The target is a type II toxin-antitoxin system MqsR family toxin from Methylobacter sp.: MPFFNLDKIREAASQQYIRYKGLKVPKDIRNLGYTLKEVSACIISLTSADFQKTIEYPDQTAHDVYIKNIIREEQTDKIYIKLRLLEDGEIQIVEIGSFHL

The starting binder is a nanobody: QVQLQESGGGLVQAGESLRLSCAASGGTSSIFSMGWFRQAPGKEREFVASIILSANLKYAMDFVKGRFTISRDNSKNTLYLQMNSLKPEDTAVYYCAAATYVSDIEAVSGYGYWGQGTQVTVSS

The two are predicted to dock like this:
Amino acid sequence: MPFFNLDKIREAASQQYIRYKGLKVPKDIRNLGYTLKEVSACIISLTSADFQKTIEYPDQTAHDVYIKNIIREEQTDKIYIKLRLLEDGEIQIVEIGSFHL
Amino acid sequence: QVQLQESGGGLVQAGESLRLSCAASGGTSSIFSMGWFRQAPGKEREFVASIILSANLKYAMDFVKGRFTISRDNSKNTLYLQMNSLKPEDTAVYYCAAATYVSDIEAVSGYGYWGQGTQVTVSS
Repeated sequence: MPFFNLDKIREAASQQYIRYKGLKVPKDIRNLGYTLKEVSACIISLTSADFQKTIEYPDQTAHDVYIKNIIREEQTDKIYIKLRLLEDGEIQIVEIGSFHL
Repeated sequence: QVQLQESGGGLVQAGESLRLSCAASGGTSSIFSMGWFRQAPGKEREFVASIILSANLKYAMDFVKGRFTISRDNSKNTLYLQMNSLKPEDTAVYYCAAATYVSDIEAVSGYGYWGQGTQVTVSS
């Protein structure tokens, strides 16, 4: 069972309230050739069946891990996704900690 | 109001192919996603495949992977399901669905607009 509510994750992603953590995530996304629209659609598509585990770090932050098969053109990409939901006042932002094959 | 009309169903032999079509009309610019579902006798309606239109990303259940292909004709607002290597277990009424806001694209509850369905019967 995911730690973060998927409906809230979908809503934030649909508004493109998405933040990439650090320098590795944006580099990995660029190397895959994914646009922000494609990343957004991928996050929106996540279901509880894609959920793998919640990782809790020593600082007590939680991240949910998903694996999603995406059909892009005629190729299937199996994407490892680690994310959490941040709150900034009234808005919620999906922080992507991992997005790679 | 989005309206959906399926066509292309019928009776075929196992191993044969069918192509289902779904024509969308009325308010089609507001469609976020479209999908195919099926319902076999005595079973609940189940997800087959879907597409998120803004990114043209596609999703399909494992049991049809490699046999069924979802696609869309951008110019005609028509969704297709190419069904190859059909099995008797694929016998069902196939439904086209559309959502106009963000939802679970693999759940029946995620879609607000439905066609009337088209029967696919696969004999052994």

Residues are numbered sequentially along each chain, with no antibody numbering scheme. The target's site combines helical residues (including R10, S14, E38, A41, I44 and S45), the loop residue T47 and a strand running from K68 to I71. The binder's CDR2 spans helix and strand, CDR3 reaches from R10 to K68, and F32 of CDR1 rests on I44.

All structures and binding changes here come from a computer model's assessment of predicted interfaces, not from experiment. Each variant is built on and compared with the template, the best design so far.

## Position 103

What does S to G at position 103 in CDR3 do? It is predicted to be beneficial and enters the template. Both residues only graze the target's R10 and I44, so contacts do not explain the gain.

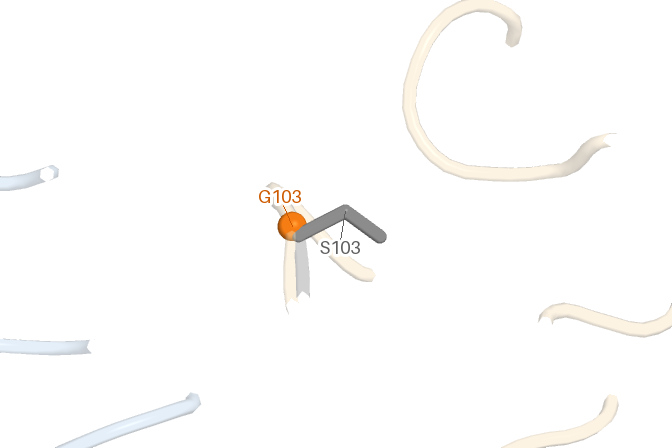
S to G at position 103, with no target residue near enough to draw; close-ups show old side chains in gray, new ones in orange and target residues in blue. The close-ups each come from a single predicted structure, whose polar contacts are dashed; only those that persist from model to model count as bonds in the text.

## Position 59

How does Y to R at position 59 in CDR2 fare? Predicted affinity is far lower. The tyrosine lies against the target's S45, K68 and I70 and hydrogen-bonds to the backbone of A41. The variant cannot be placed reliably, but a positive charge beside K68 may be unwelcome.

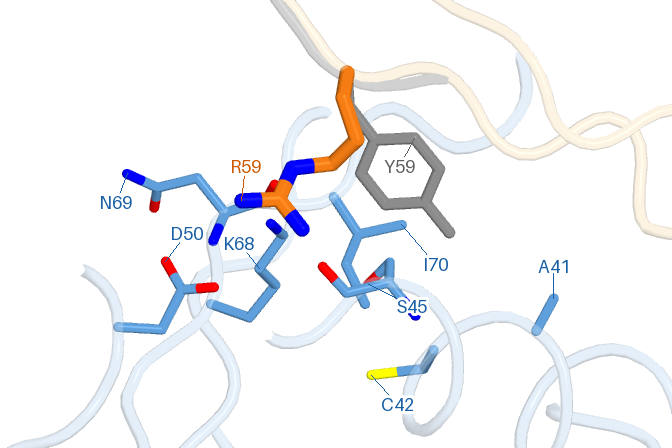
Y to R at position 59, overlaid on the template's pose, near target A41, S45, K68 and I70.

## Position 55

What about A to L at position 55 in CDR2? It is expected to hurt badly. Alanine sits against the target's E38, perhaps leaving no room for leucine, though the variant's binding mode is uncertain.

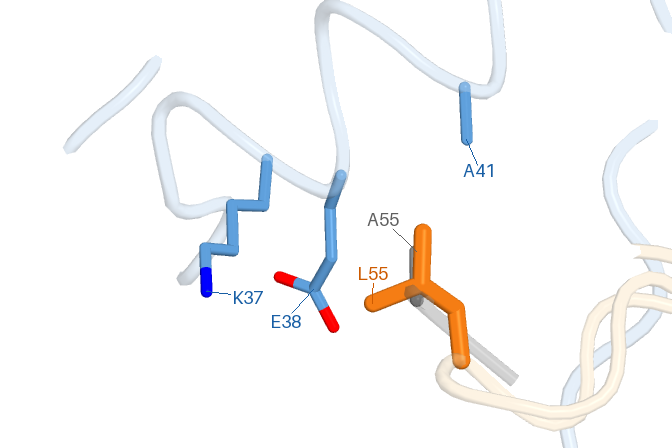
A to L at position 55, with target K37, E38 and A41.

## Position 105

What follows from I to F at position 105 in CDR3? The variant is predicted to bind much more weakly. Isoleucine rests on the target's S45. No dependable pose emerges with phenylalanine, whose rigid ring may fit poorly against the helix.

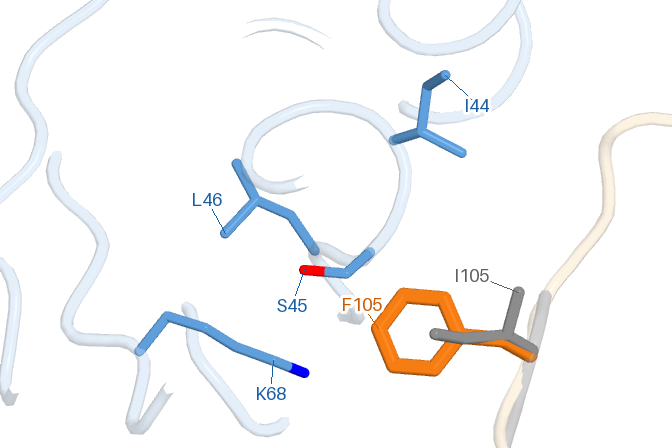
I to F at position 105, overlaid on the template's pose, near target I44, S45 and K68.

## Positions 59 and 106

What if Y to G at position 59 accompanies E to R at position 106 in CDR3? The pair is predicted to be strongly deleterious, and its placement is unclear. Glycine removes the tyrosine's packing surface, while arginine reverses the charge of a glutamate that touches the target's T47 and forms a salt bridge with K68. Either could be responsible.

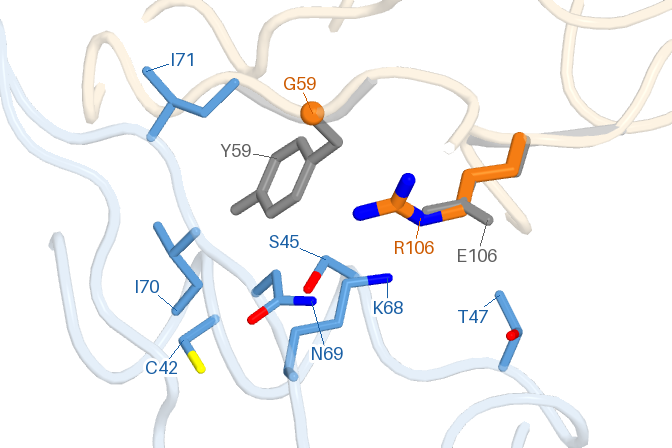
Y to G at position 59 and E to R at position 106, overlaid on the template's pose, near target S45, T47, K68 and I70.

## Position 52

How does I to L at position 52 in CDR2 compare? Predicted affinity falls sharply. Isoleucine touches the target's A41 and I44, whereas leucine keeps only A41, and the binder's V102 also loses I44. The two side chains are equal in size, so branching probably matters.

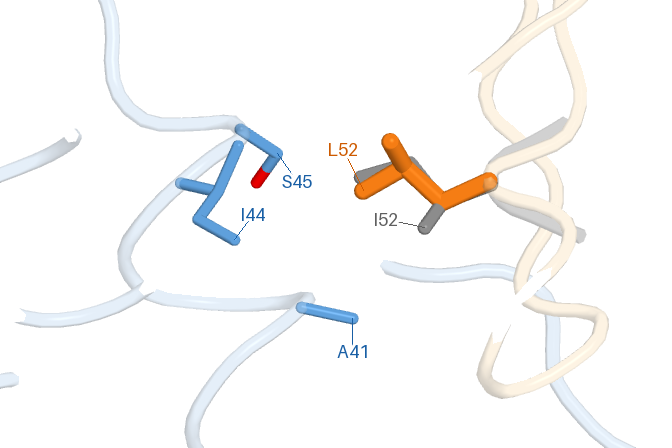
I to L at position 52, with target A41, I44 and S45.

## Positions 103 and 106

What comes of G to W at position 103 with E to N at position 106? Much weaker binding is predicted, with no trustworthy pose. Tryptophan adds bulk near the target's R10 and I44, and neutral asparagine cannot keep the salt bridge to K68. This variant cannot separate the two effects.

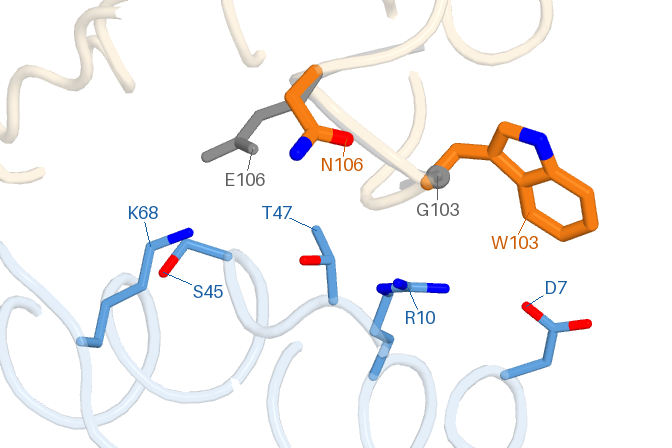
G to W at position 103 and E to N at position 106, overlaid on the template's pose, near target R10, T47 and K68.

## Position 58

What does K to I at position 58 in CDR2 bring? It is expected to hurt greatly. The lysine touches the target's I71, and their backbones share a hydrogen bond. Isoleucine could in principle keep that bond, so contacts offer no clear explanation, and the variant's pose is unresolved.

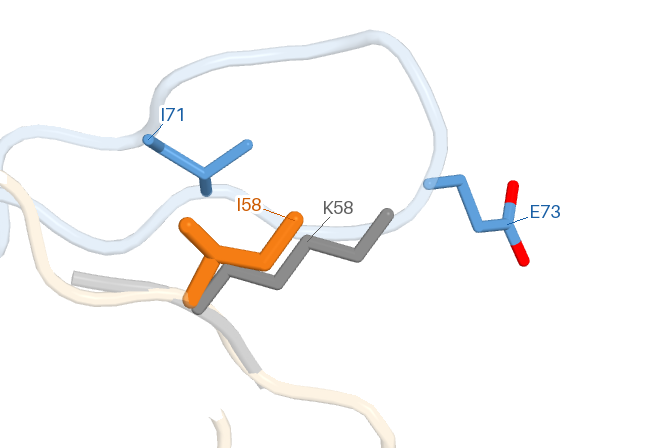
K to I at position 58, overlaid on the template's pose, near target I71 and E73.

## Position 104

How does D to F at position 104 in CDR3 turn out? Predicted affinity is much lower. Aspartate forms a salt bridge with the target's R10 in the starting design, but only brushes R10 and T47 in the template. The variant has no reliable placement; lost negative charge or added bulk may be the cause.

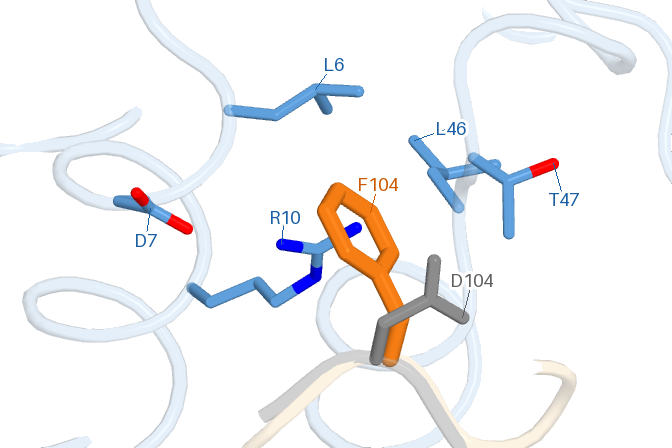
D to F at position 104, overlaid on the template's pose, near target D7, R10 and T47.

## Position 55 again

And A to G at position 55? This is predicted to be highly deleterious. Contact with the target's E38 fades, the binder's L57 loses the target's R72, and K58 stops packing against I71. With both leucine and glycine faring poorly, alanine seems to supply just enough bulk.

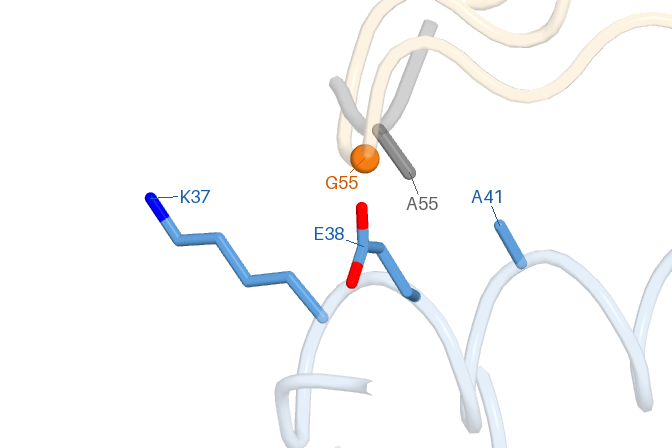
A to G at position 55, with target K37, E38 and A41.

## Positions 101 and 108

What happens with Y to K at position 101 and V to P at position 108, both in CDR3? The variant is predicted to bind far more tightly and becomes the template. Neither position touches the target steadily, before or after. The binder even loses Y59's hydrogen bond to A41 and V102's contact with I44. Contacts do not explain the gain; a change in loop shape might, but neither edit can be credited alone.

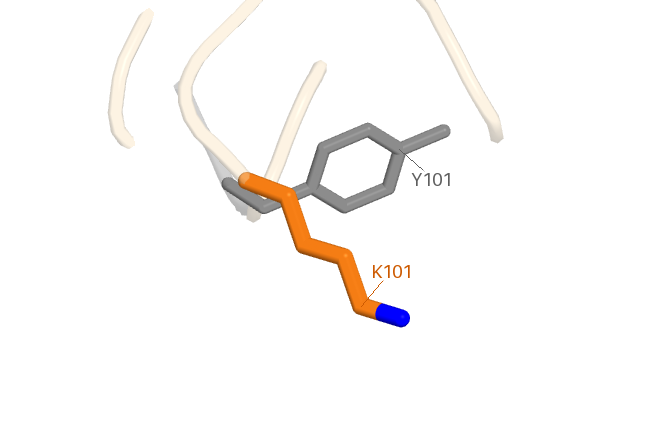
Y to K at position 101, with no target residue near enough to draw.

## Position 103 again

What does G to W at position 103 do by itself? Predicted affinity drops steeply. Glycine barely reaches the target's R10 and I44, and the tryptophan variant cannot be docked with confidence. The large ring probably crowds this spot, even with the binder's E106 intact.

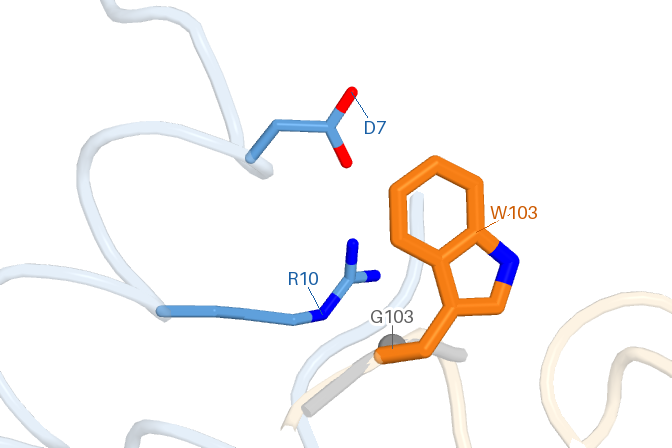
G to W at position 103, with target D7 and R10.

## Position 59 again

What is the effect of Y to V at position 59? It is expected to help, and is carried forward. Tyrosine presses on the target's S45, K68 and I70, while valine touches these and N69 only lightly. The binder's L57 gains the target's C42 and gives up E38 and R72. A compact, uncharged side chain may let CDR2 settle differently.

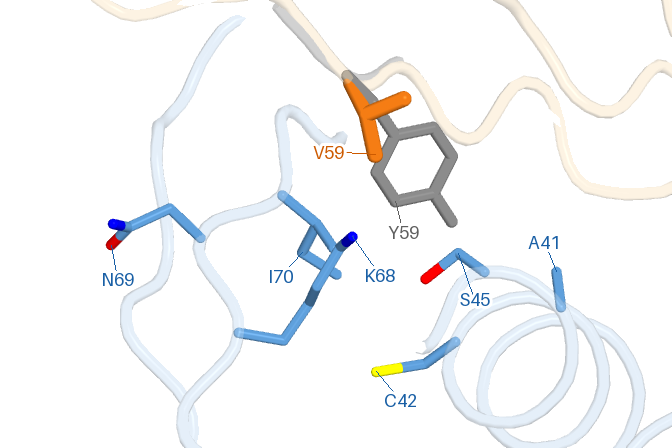
Y to V at position 59, with target S45, K68, N69 and I70.

## Position 57

Where does L to P at position 57 in CDR2 lead? The variant is predicted to bind far more weakly. Leucine covers the target's largely nonpolar A41, C42 and I70. The new pose is uncertain, but proline would offer less reach and could distort the backbone beside the binder's K58.

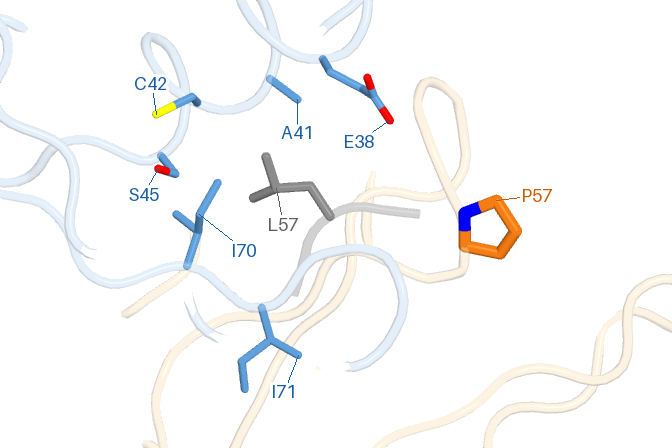
L to P at position 57, overlaid on the template's pose, near target A41, C42 and I70.

## Positions 32 and 52

How do F to E at position 32 in CDR1 and I to L at position 52 fare together? They are expected to hurt considerably. Phenylalanine rests on the target's I44, while glutamate makes no steady contact, as might be expected of a charge near a hydrophobic residue. Leucine keeps both A41 and I44 this time, and the binder's K65 gains the target's T76. Since the leucine edit fared badly alone, glutamate's share is unknown.

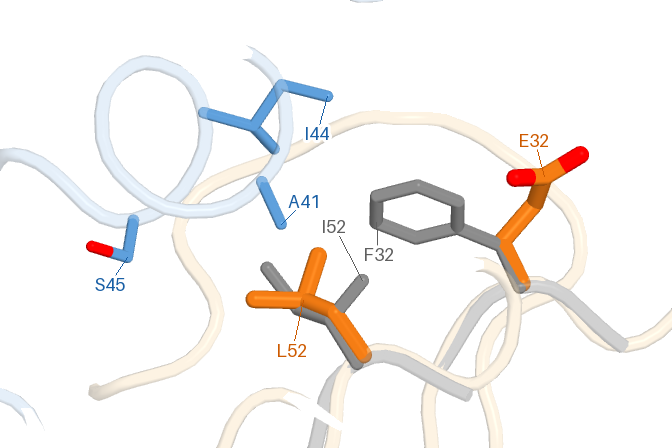
F to E at position 32 and I to L at position 52, with target A41, I44 and S45.

## Positions 103 and 104

What about G to E at position 103 with D to R at position 104? Predicted affinity is lower. Glutamate, like glycine, only skims the target's R10 and I44. Arginine lies against R10, putting two positive charges together where aspartate offered an opposite one. Repulsion is plausible, though the edits are not separated, and the binder's V102 regains I44.

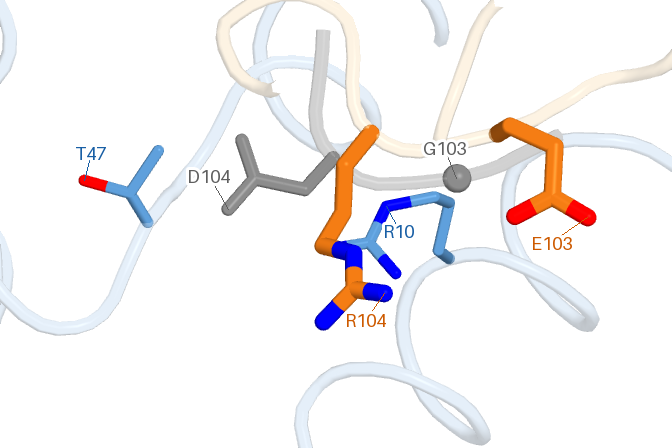
G to E at position 103 and D to R at position 104, with target R10 and T47.

## Position 57 again

What does L to F at position 57 do? It is predicted to be deleterious. The ring keeps the target's A41, C42 and I70 and adds S45, but the binder's K58 loses both its backbone hydrogen bond and its packing with I71. The extra bulk may push CDR2 off the strand.

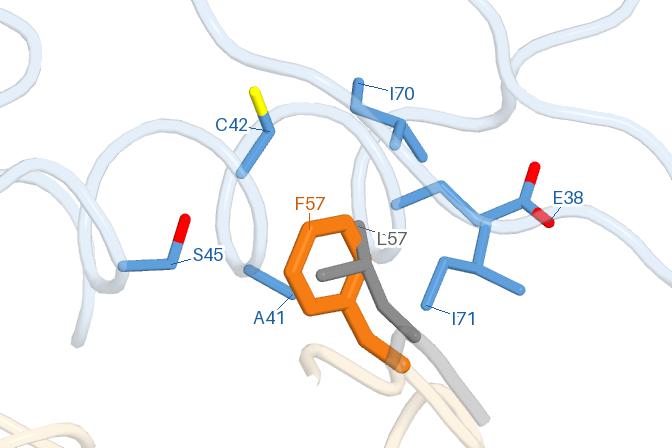
L to F at position 57, with target A41, C42, S45, I70 and I71.

## Positions 99 and 103

What results from A to S at position 99 and G to S at position 103, both in CDR3? The pair is predicted to be neutral, and the template stays. Position 99 has no steady target contact either way, position 103 still grazes R10 and I44, and the binder's V102 regains I44. Glycine's earlier advantage may depend on its surroundings, or be offset here by the other edit.

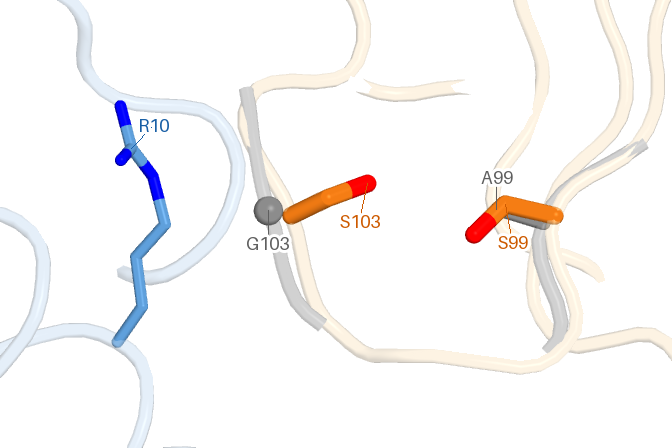
A to S at position 99 and G to S at position 103, with target R10.

## What this target wants

The best design carries S to G at position 103, Y to K at position 101, V to P at position 108 and Y to V at position 59. It has a confidently modelled interface and is predicted to bind far more tightly than the starting nanobody.

Its sequence is: QVQLQESGGGLVQAGESLRLSCAASGGTSSIFSMGWFRQAPGKEREFVASIILSANLKVAMDFVKGRFTISRDNSKNTLYLQMNSLKPEDTAVYYCAAATKVGDIEAPSGYGYWGQGTQVTVSS

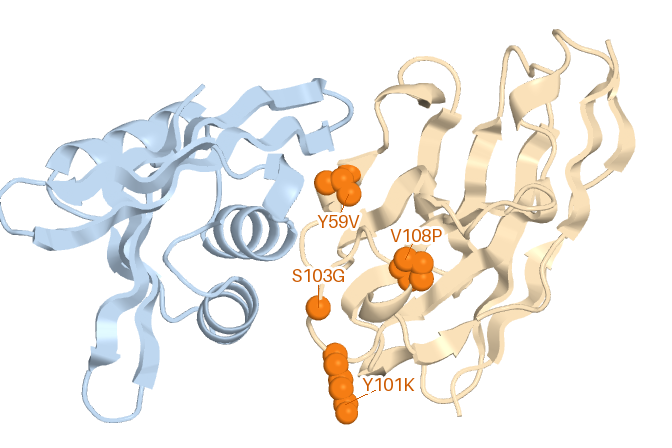
The whole final complex, with the target pale blue, the binder pale orange and side chains that differ from the start as orange spheres.

The predictions favor closely fitted nonpolar side chains over the target's A41, C42, I44 and I70, supplied by the binder's F32, I52 and L57. They also favor alanine at 55 against E38, isoleucine at 105 against S45, and lysine at 58, whose backbone pairs with I71. The binder's V102 meets R10 and S14. Glutamate at 106 pairs with K68 despite the target's nearby D50, though it is never edited alone.

At the edges of the contact surface, the model prefers valine at 59, a small residue at 103 and aspartate at 104. The largest predicted gain comes from the binder's K101 and P108 together, neither in steady contact with the target.

The predictions argue against added bulk at 55, 57, 103 and 105, glycine at 55, proline at 57 and leucine at 52. They also discourage positive charges facing the target's R10 or K68, and edits that cost the backbone bond to I71.